# Design review: a nanobody against alkylmercury lyase

The starting design was a 121-residue nanobody directed at bacterial alkylmercury lyase. All structures and binding outcomes described here were computed, and none was measured.

Target sequence: MAIDEAVHRLHDRLPLKGRQRQLDKELLQIHKAILRSFVERGYPLRKKEIAGMLSDTDVTKALVRLCEDDLLILDTQSEEPIGAYPMTMENTPHRLIVNGHEIHAMCALDALAVSPMFGIETQIDSHCHISGEPIYLRQKEMEILEAKPSLDVHVGIRWQTPTTCAAHSLCLEMIFLGDRDRMKEWQGSEMESREVFVLHEAVEFAAAFFVPLMEE

Starting nanobody: QVQLQESGGGLVQAGGSLRLSCTYSGQTNLIVPFGWFRQAPGKERETVATIKQITGGTQYADAVKGRFTISRDNAKDTVYLEMNSLKPEDTAVYYCASRRGGGGGGEYDNWGQGTQVTVSS

In silico complex, binder last:
Amino acid sequence: MAIDEAVHRLHDRLPLKGRQRQLDKELLQIHKAILRSFVERGYPLRKKEIAGMLSDTDVTKALVRLCEDDLLILDTQSEEPIGAYPMTMENTPHRLIVNGHEIHAMCALDALAVSPMFGIETQIDSHCHISGEPIYLRQKEMEILEAKPSLDVHVGIRWQTPTTCAAHSLCLEMIFLGDRDRMKEWQGSEMESREVFVLHEAVEFAAAFFVPLMEE
Amino acid sequence: QVQLQESGGGLVQAGGSLRLSCTYSGQTNLIVPFGWFRQAPGKERETVATIKQITGGTQYADAVKGRFTISRDNAKDTVYLEMNSLKPEDTAVYYCASRRGGGGGGEYDNWGQGTQVTVSS
């Protein structure tokens, strides 16, 4: 599948930029500030920090507004921000080192997006979904500077059928695959629902989908 | 936790109308969207309609567009599903559900008990 078709298909399921574009200026700046905070500090803005950026909206309403469009995820107990695509504080399999901070990506494709979004080098520690063996990537913007086990790492996306998913930004599985053999094993005969990308295609895909969130 | 209680189901002839109600209570301050879902015998549960808390934006399954309307009345802590031009294919148990803004995922995590809608020919 061409990259622009894949970006379009992902937008149909998780229209992050379209939803961000509908925010007023105040909330737009808060959303971008949350994303920057992950990279700059290693965690998102706190509820009190978000409240300090609001002129006349209570913080609960602002949080709900961002969450209802999947632009923000809160911890269920503390109700503090913990995630904003592509980044999260939750202990996902996709660990990132950025600016000396440890954070996590939501999914495999998300992990490849952080470097091009912010123009900074990242290290990615993950695993092959099939074999469990470690995957390490060092990335600067669109370039993979180092890859283990090799540059033959792939990304897989399992598209869910619309009839089996409720309201839908999160019916996706996006994973790393250690090499072409693990990719073939994972994909099997399900080529319509299980789409695969070689590493450079996955980087292009991730950037095309996520970089627009940081545009002025 | 959010508690959800559906009402308004019943038996109706094809072409008829029903309005379902979902009354909610409990920890509602971070509820992100509400949704109506349905499950017919032998089929998987499917989305019927959703409504967002702040923007009021709605979404509908293709099978019900133009016939069903989701709405809410915050003064009554109630979400409605107005169902018009009912067809036998709309026969199902209808569930109200909500999702809170926590935990990642997007799964609806609070469900009502369900209300039966039966459309006879």

Residues are numbered sequentially along each chain, not by an antibody scheme.

The binder's CDR2 lay against the target helix spanning K61 to D69. Binder Q53, I54 and T55 all hydrogen-bonded to target E68, while binder K52 formed a salt bridge with target D69, near the like charge of target R19. In CDR1, L30 rested on target L74 and E79, and V32 on target C67 and E68. In the glycine-rich CDR3, R99 paired with target D70, G101 made a backbone hydrogen bond with target L74, and Y108 leaned on target A167.

Each candidate was made from the baseline, the best design at that point, and compared with it.

## CDR3 and the helix under CDR2

The first candidate combined G to M at position 104 with Y to P at position 108. The glycine had grazed target I73 and L170, and the tyrosine had packed against target A167. The predicted effect was positive, and this became the baseline. The pose shifted: M104 found no steady partner and P108 only brushed target T164, but binder framework residues F37 and R45 now met T164, and R45 made a backbone hydrogen bond with target T163. Binder V32 lost its contacts. The gain may have come from this repositioning, with neither mutation separately accountable.

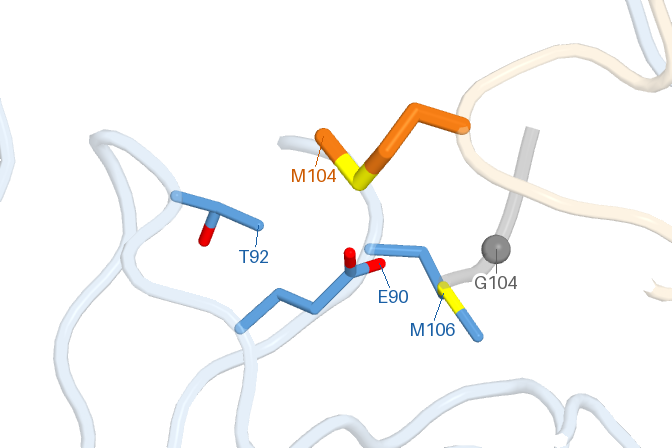
G to M at position 104 near target E90, T92 and M106, with the old binder laid onto the new pose (old side chain gray, new one orange, target residues blue). In every panel, a dashed line is a polar contact in that particular model; the description keeps to bonds found in a majority of the models.

Next came T to V at position 55 and G to P at position 106. The threonine had touched target R65 and hydrogen-bonded to E68 through both backbone and side chain, while the glycine had skimmed target S169, L170 and C171. The pair was predicted to diminish binding sharply, and no reliable pose emerged. Valine lacks threonine's hydroxyl and proline restricts the backbone, so either could have been responsible.

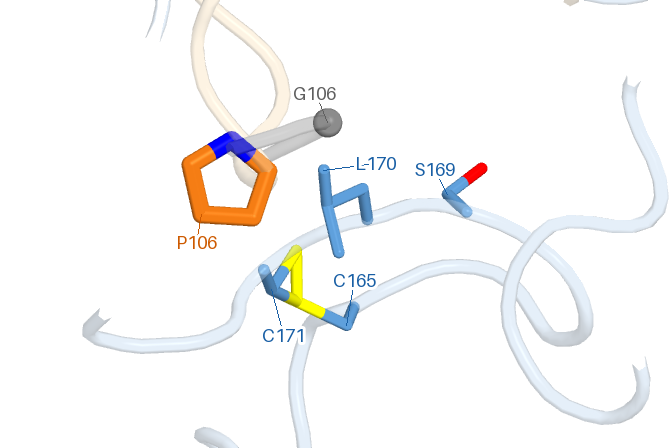
G to P at position 106, overlaid on the earlier pose beside target C165 and S169 to C171.

## CDR1 and the neighbouring CDR3 loop

L to S at position 30 was paired with R to F at position 99. In this baseline, the leucine sat against target T60, L63, L74 and E79, and the arginine had no stable contact. The predicted effect was strongly negative. The binder could not be placed with confidence, possibly because serine was too small and polar for the leucine's patch, although the phenylalanine may also have mattered.

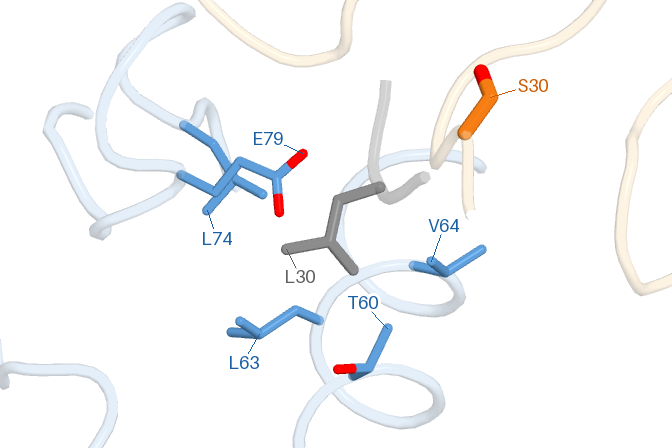
L to S at position 30 among target T60, L63, L74 and E79.

Another candidate carried I to R at position 31 and G to M at position 102, replacing two residues without steady target contacts. It was predicted to be highly deleterious. Yet R31 formed a salt bridge with target E79 and both packed against and hydrogen-bonded to target T76. M102 grazed target C67 and E68, and binder F34 reached target A166. These added contacts did not explain the loss.

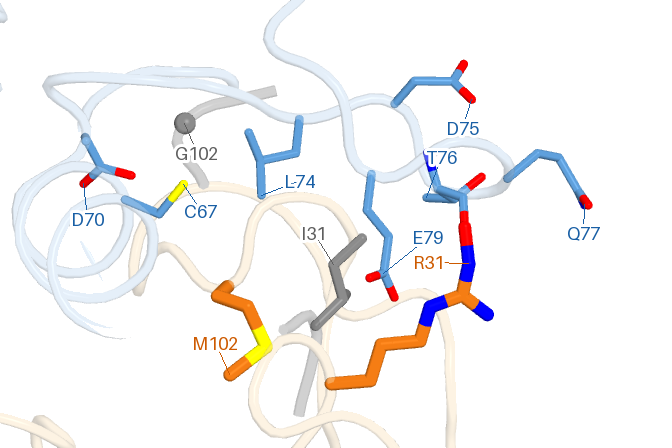
I to R at position 31 and G to M at position 102, with target C67, T76 and E79.

T to I at position 28 came with L to R at position 30. The threonine had hydrogen-bonded to target E79, part of the patch the leucine covered. These mutations were predicted to diminish binding. Binder I28 and N29 packed against E79, while R30 made only glancing contact with target T60. Losing the hydrogen bond, the nonpolar packing or both was the likely cost.

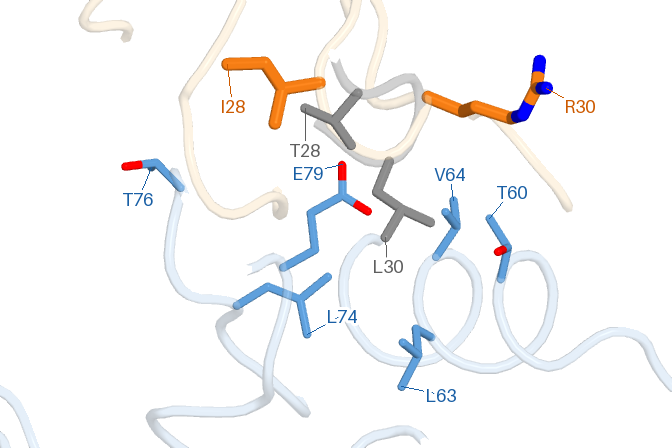
T to I at position 28 and L to R at position 30, near target T60, L74 and E79.

Within CDR3, R to H at position 99 and G to E at position 103 altered residues that had no persistent target partner in this baseline. Their predicted effect was very negative, and no dependable pose was found. Lost contacts offered no explanation, though a more negative loop may have been ill suited to acidic target E68 and D70.

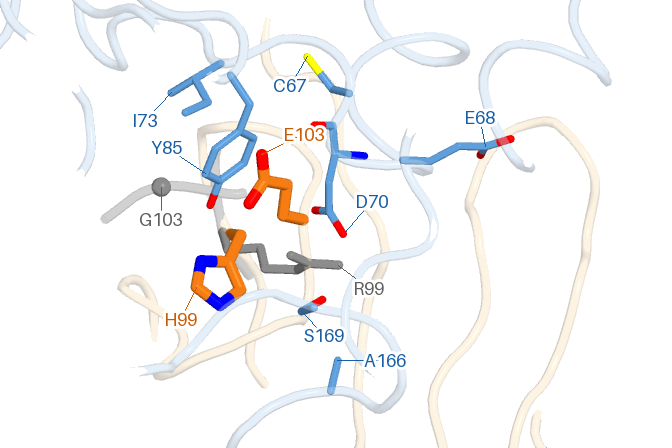
R to H at position 99 and G to E at position 103, overlaid on the earlier pose near target E68, D70 and I73.

V to A at position 32 and P to V at position 33 changed adjacent CDR1 residues, neither then in steady contact with the target. The combination was predicted to boost binding and was carried forward. The pose shifted again, with A32 against target C67 and E68, and V33 also against E68. Binder M104 gained contact with target M106, while binder R100 left target T76. A smaller side chain and release from proline's constraint may together have let the loop settle onto the helix.

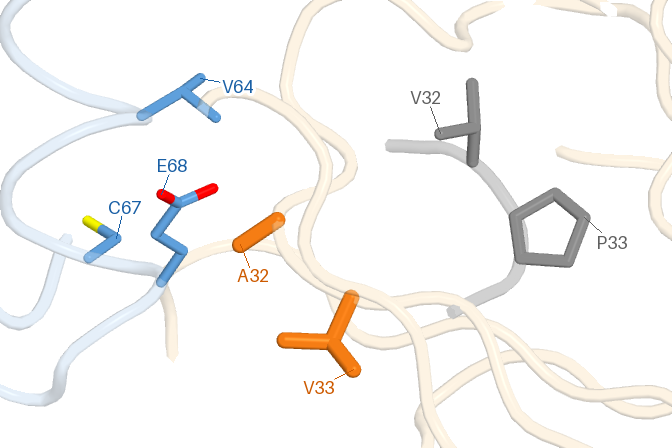
V to A at position 32 and P to V at position 33 by target V64, C67 and E68, with the old binder laid onto the new pose.

## The flanks of the interface

E to R at position 107 reversed the charge of a residue with no regular target contact. It was predicted to be neutral and was not kept. The arginine merely brushed target C165, suggesting that charge mattered little there.

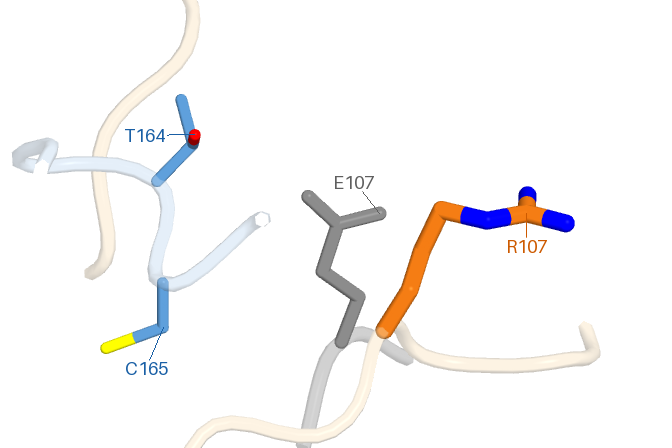
E to R at position 107 beside target T164 and C165.

L to I at position 30 replaced a leucine that by now packed only against target E79. This mutation was predicted to be beneficial and joined the baseline. The isoleucine touched target L74, T76 and E79. Binder Q27 gained a hydrogen bond to the backbone of T76, binder N29 gained one to E79, and binder R100 returned to T76. Branching closer to the backbone probably fitted this patch better and helped position the neighbouring residues.

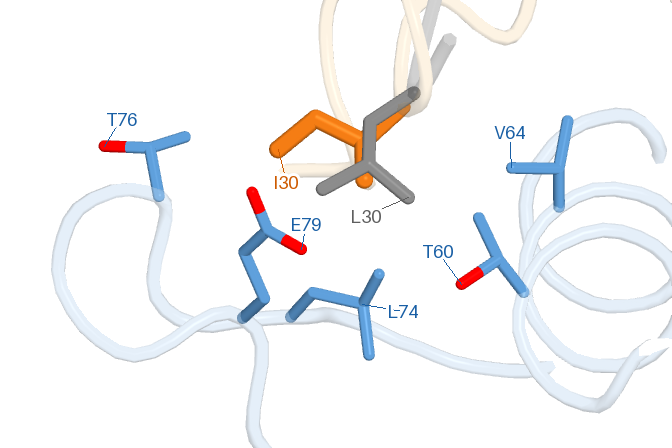
L to I at position 30 with target L74, T76 and E79.

M to F at position 104 exchanged a side chain lying against target T92 and M106. The predicted effect was negative. Phenylalanine kept only M106, and CDR1 lost the two newly gained hydrogen bonds along with the contact between I30 and target L74. The rigid ring may have fitted less easily than flexible methionine, disturbing the binder some distance away.

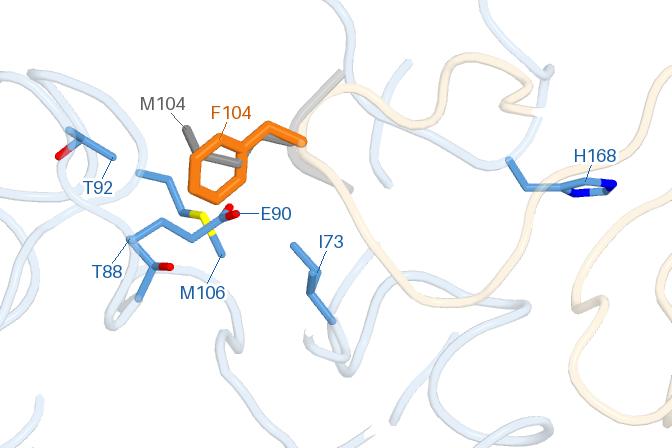
M to F at position 104 near target I73, T92 and M106.

## The central helix and the CDR3 glycines

I to Y at position 54 was combined with R to I at position 99. Binder I54 had packed against target K61, V64, R65 and E68, and R99 was again paired with target D70 in this baseline. The candidate was predicted to diminish binding greatly. Y54 kept its backbone bond to E68 but packed only against K61 and R65, and I99 just grazed target A166. Binder Q27 and N29 lost their hydrogen bonds, although I30 reached target L63 and G102 bonded to target D70. The missing salt bridge and poorer helix packing were both plausible causes.

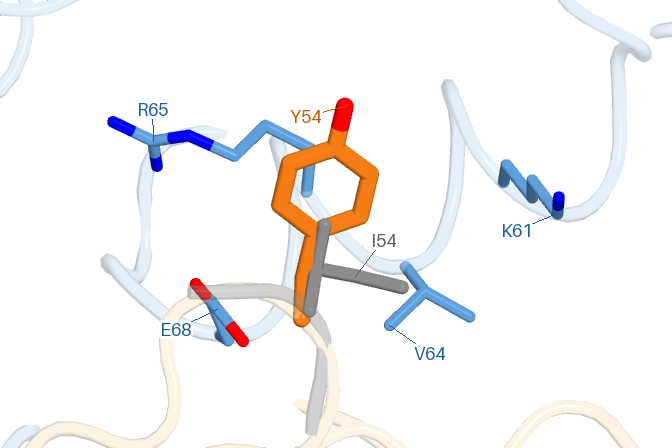
I to Y at position 54 against target K61, V64, R65 and E68.

G to A at position 102 added one methyl group where glycine had lightly touched target C67, L72 and I73. It was predicted to be severely deleterious, leaving the binder without a trustworthy pose. The position probably lacked room for a side chain or needed a backbone shape that glycine adopts most easily, which would also fit the earlier methionine result.

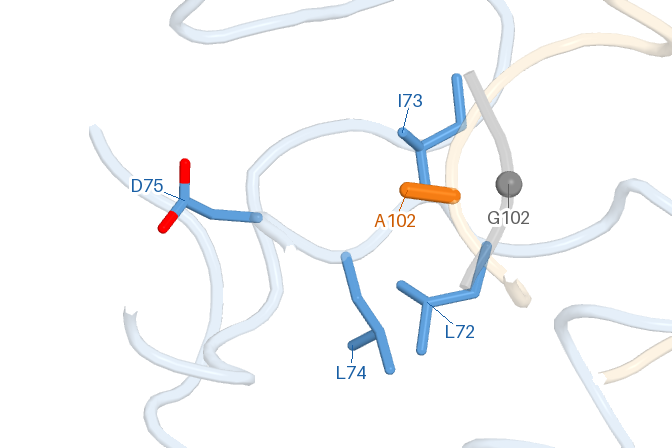
G to A at position 102, overlaid on the earlier pose along target L72 to D75.

G to D at position 101 accompanied G to D at position 105. The former glycine had bonded backbone to backbone with target L74, and the latter had skimmed target C165 and S169. A large negative effect was predicted, with no convincing placement. Two new carboxylates may have distorted the loop or been repelled by nearby target acids.

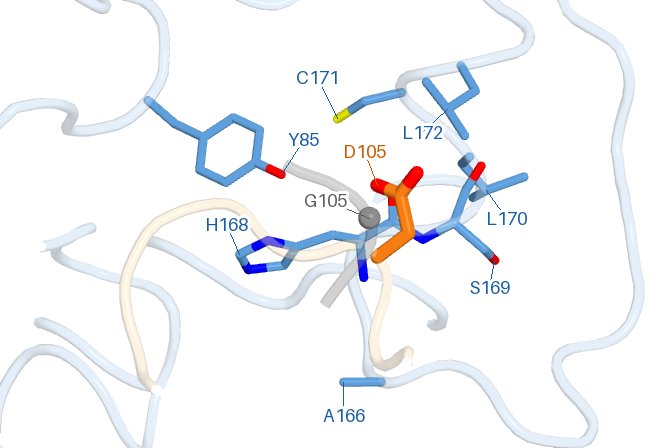
G to D at position 105, overlaid on the earlier pose near target Y85, H168 and S169.

I to T at position 54 and G to E at position 102 changed the isoleucine lying along the target helix and the glycine beside target L72 and I73. Together they were predicted to diminish binding steeply, and the pose was uncertain. Given the alanine result, replacing G102 could have sufficed, so the threonine's own effect remained unknown.

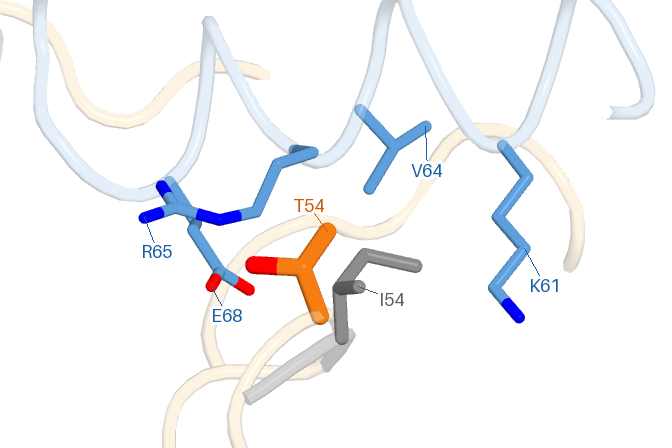
I to T at position 54, overlaid on the earlier pose with target K61, V64, R65 and E68.

G to S at position 101 and G to E at position 102 replaced both glycines running alongside target L72 to L74. This candidate was predicted to be strongly deleterious. No well-defined complex resulted, consistent with a need for glycine at position 102, whatever the serine contributed.

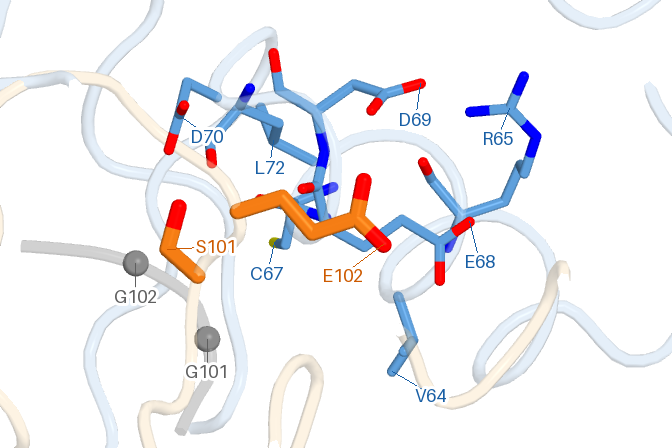
G to S at position 101 and G to E at position 102, overlaid on the earlier pose near target C67, D70 and L72.

R to L at position 99 was tried with G to D at position 102. The arginine had formed the salt bridge to target D70, and the glycine had brushed target C67, L72 and I73. The predicted effect was heavily negative, with no credible pose. Besides removing the glycine, the pair made the loop more negative beside an acidic surface, which probably did not help.

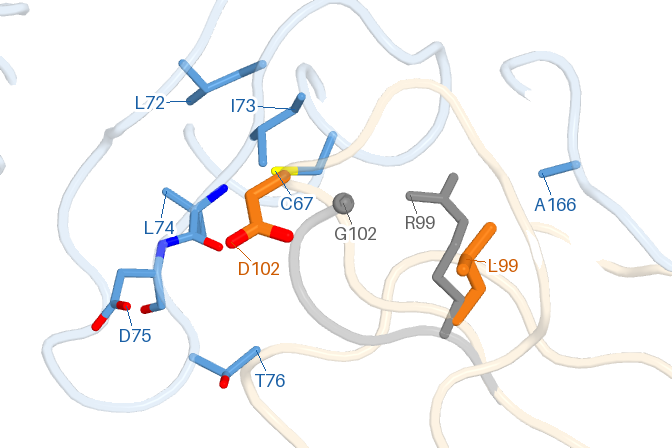
R to L at position 99 and G to D at position 102, overlaid on the earlier pose by target L72, I73 and A166.

I to L at position 30, a reversion, came with G to A at position 101. The isoleucine had covered target L74, T76 and E79, and the glycine had hydrogen-bonded to L74. The pair was predicted to diminish binding substantially. L30 kept only E79, and A101 packed against target V64 and C67 without the backbone bond. Binder R100 gained a salt bridge to target E79 and binder M104 touched target I73, but binder Q27, N29 and A32 each lost a contact. The loss exceeded isoleucine's earlier gain, suggesting that alanine added a cost.

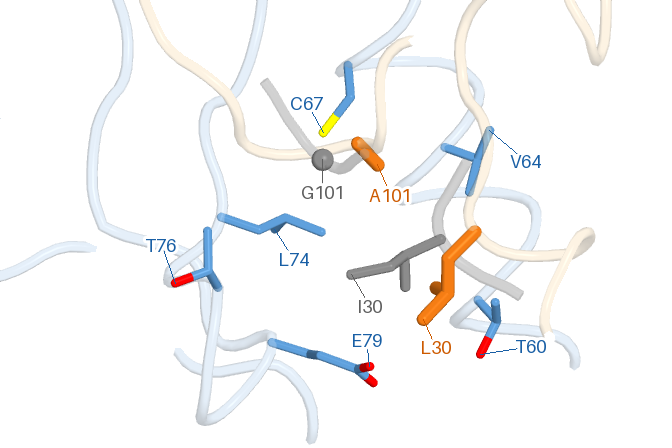
I to L at position 30 and G to A at position 101, with target V64, C67, L74 and E79.

G to E at position 101 and G to N at position 105 replaced the glycine bonded to target L74 and the one grazing target C165 and S169. They were predicted to be very deleterious, and the binder's position was unresolved. Disruption of the backbone pairing was plausible, though neither position was ever changed alone.

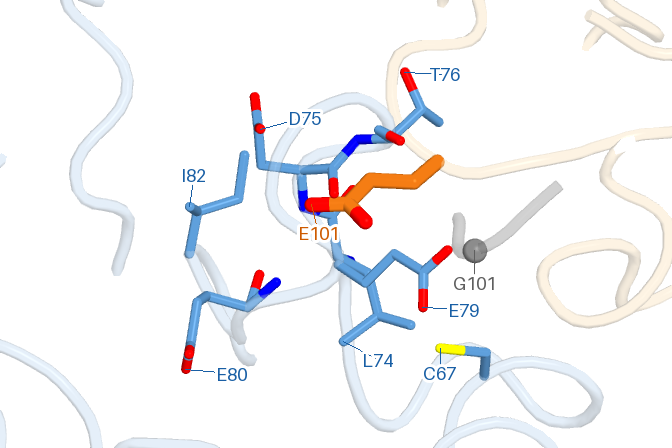
G to E at position 101, overlaid on the earlier pose near target L74, D75 and E79.

## The whole interface

The best design carried L to I at position 30, V to A at position 32, P to V at position 33, G to M at position 104 and Y to P at position 108. Together these were predicted to boost binding greatly over the start, and the interface was modelled with confidence.

Final nanobody: QVQLQESGGGLVQAGGSLRLSCTYSGQTNIIAVFGWFRQAPGKERETVATIKQITGGTQYADAVKGRFTISRDNAKDTVYLEMNSLKPEDTAVYYCASRRGGGMGGEPDNWGQGTQVTVSS

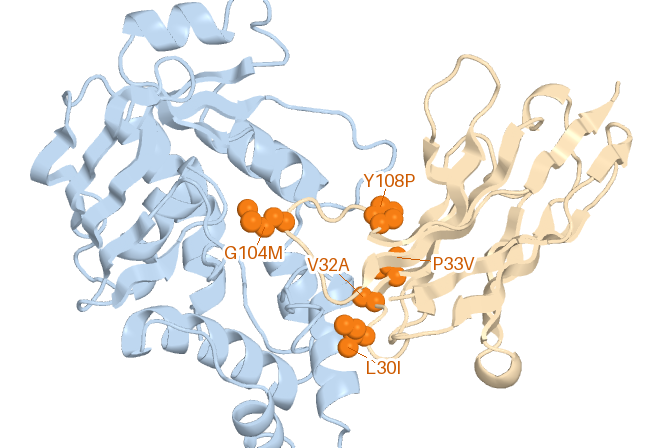
The final complex, with the target pale blue, the binder pale orange and side chains that differ from the start as orange spheres.

The predictions favored a binder that gripped the target helix through CDR2, with positive K52 at target D69, aliphatic I54 along the helix, and hydrogen bonds from positions 53 to 55 to target E68. In CDR1, they favored isoleucine at 30 against target L74, T76 and E79, polar Q27 and N29 bonding to E79, and the compact nonpolar pair A32 and V33.

In CDR3, the preferred arrangement had arginine at 99 facing target D70, glycine at 101 paired with the backbone of target L74, glycine at 102, and flexible methionine at 104 against target T92 and M106. Binder framework residues F37, R45 and T47 completed the interface at target T163 and T164.

The clearest things to avoid were a side chain at binder position 102 and phenylalanine at 104. Paired mutations also argued, less directly, against replacing binder I54, T55, R99 or G101, placing polar residues at position 30, and adding acids to the CDR3 glycine run.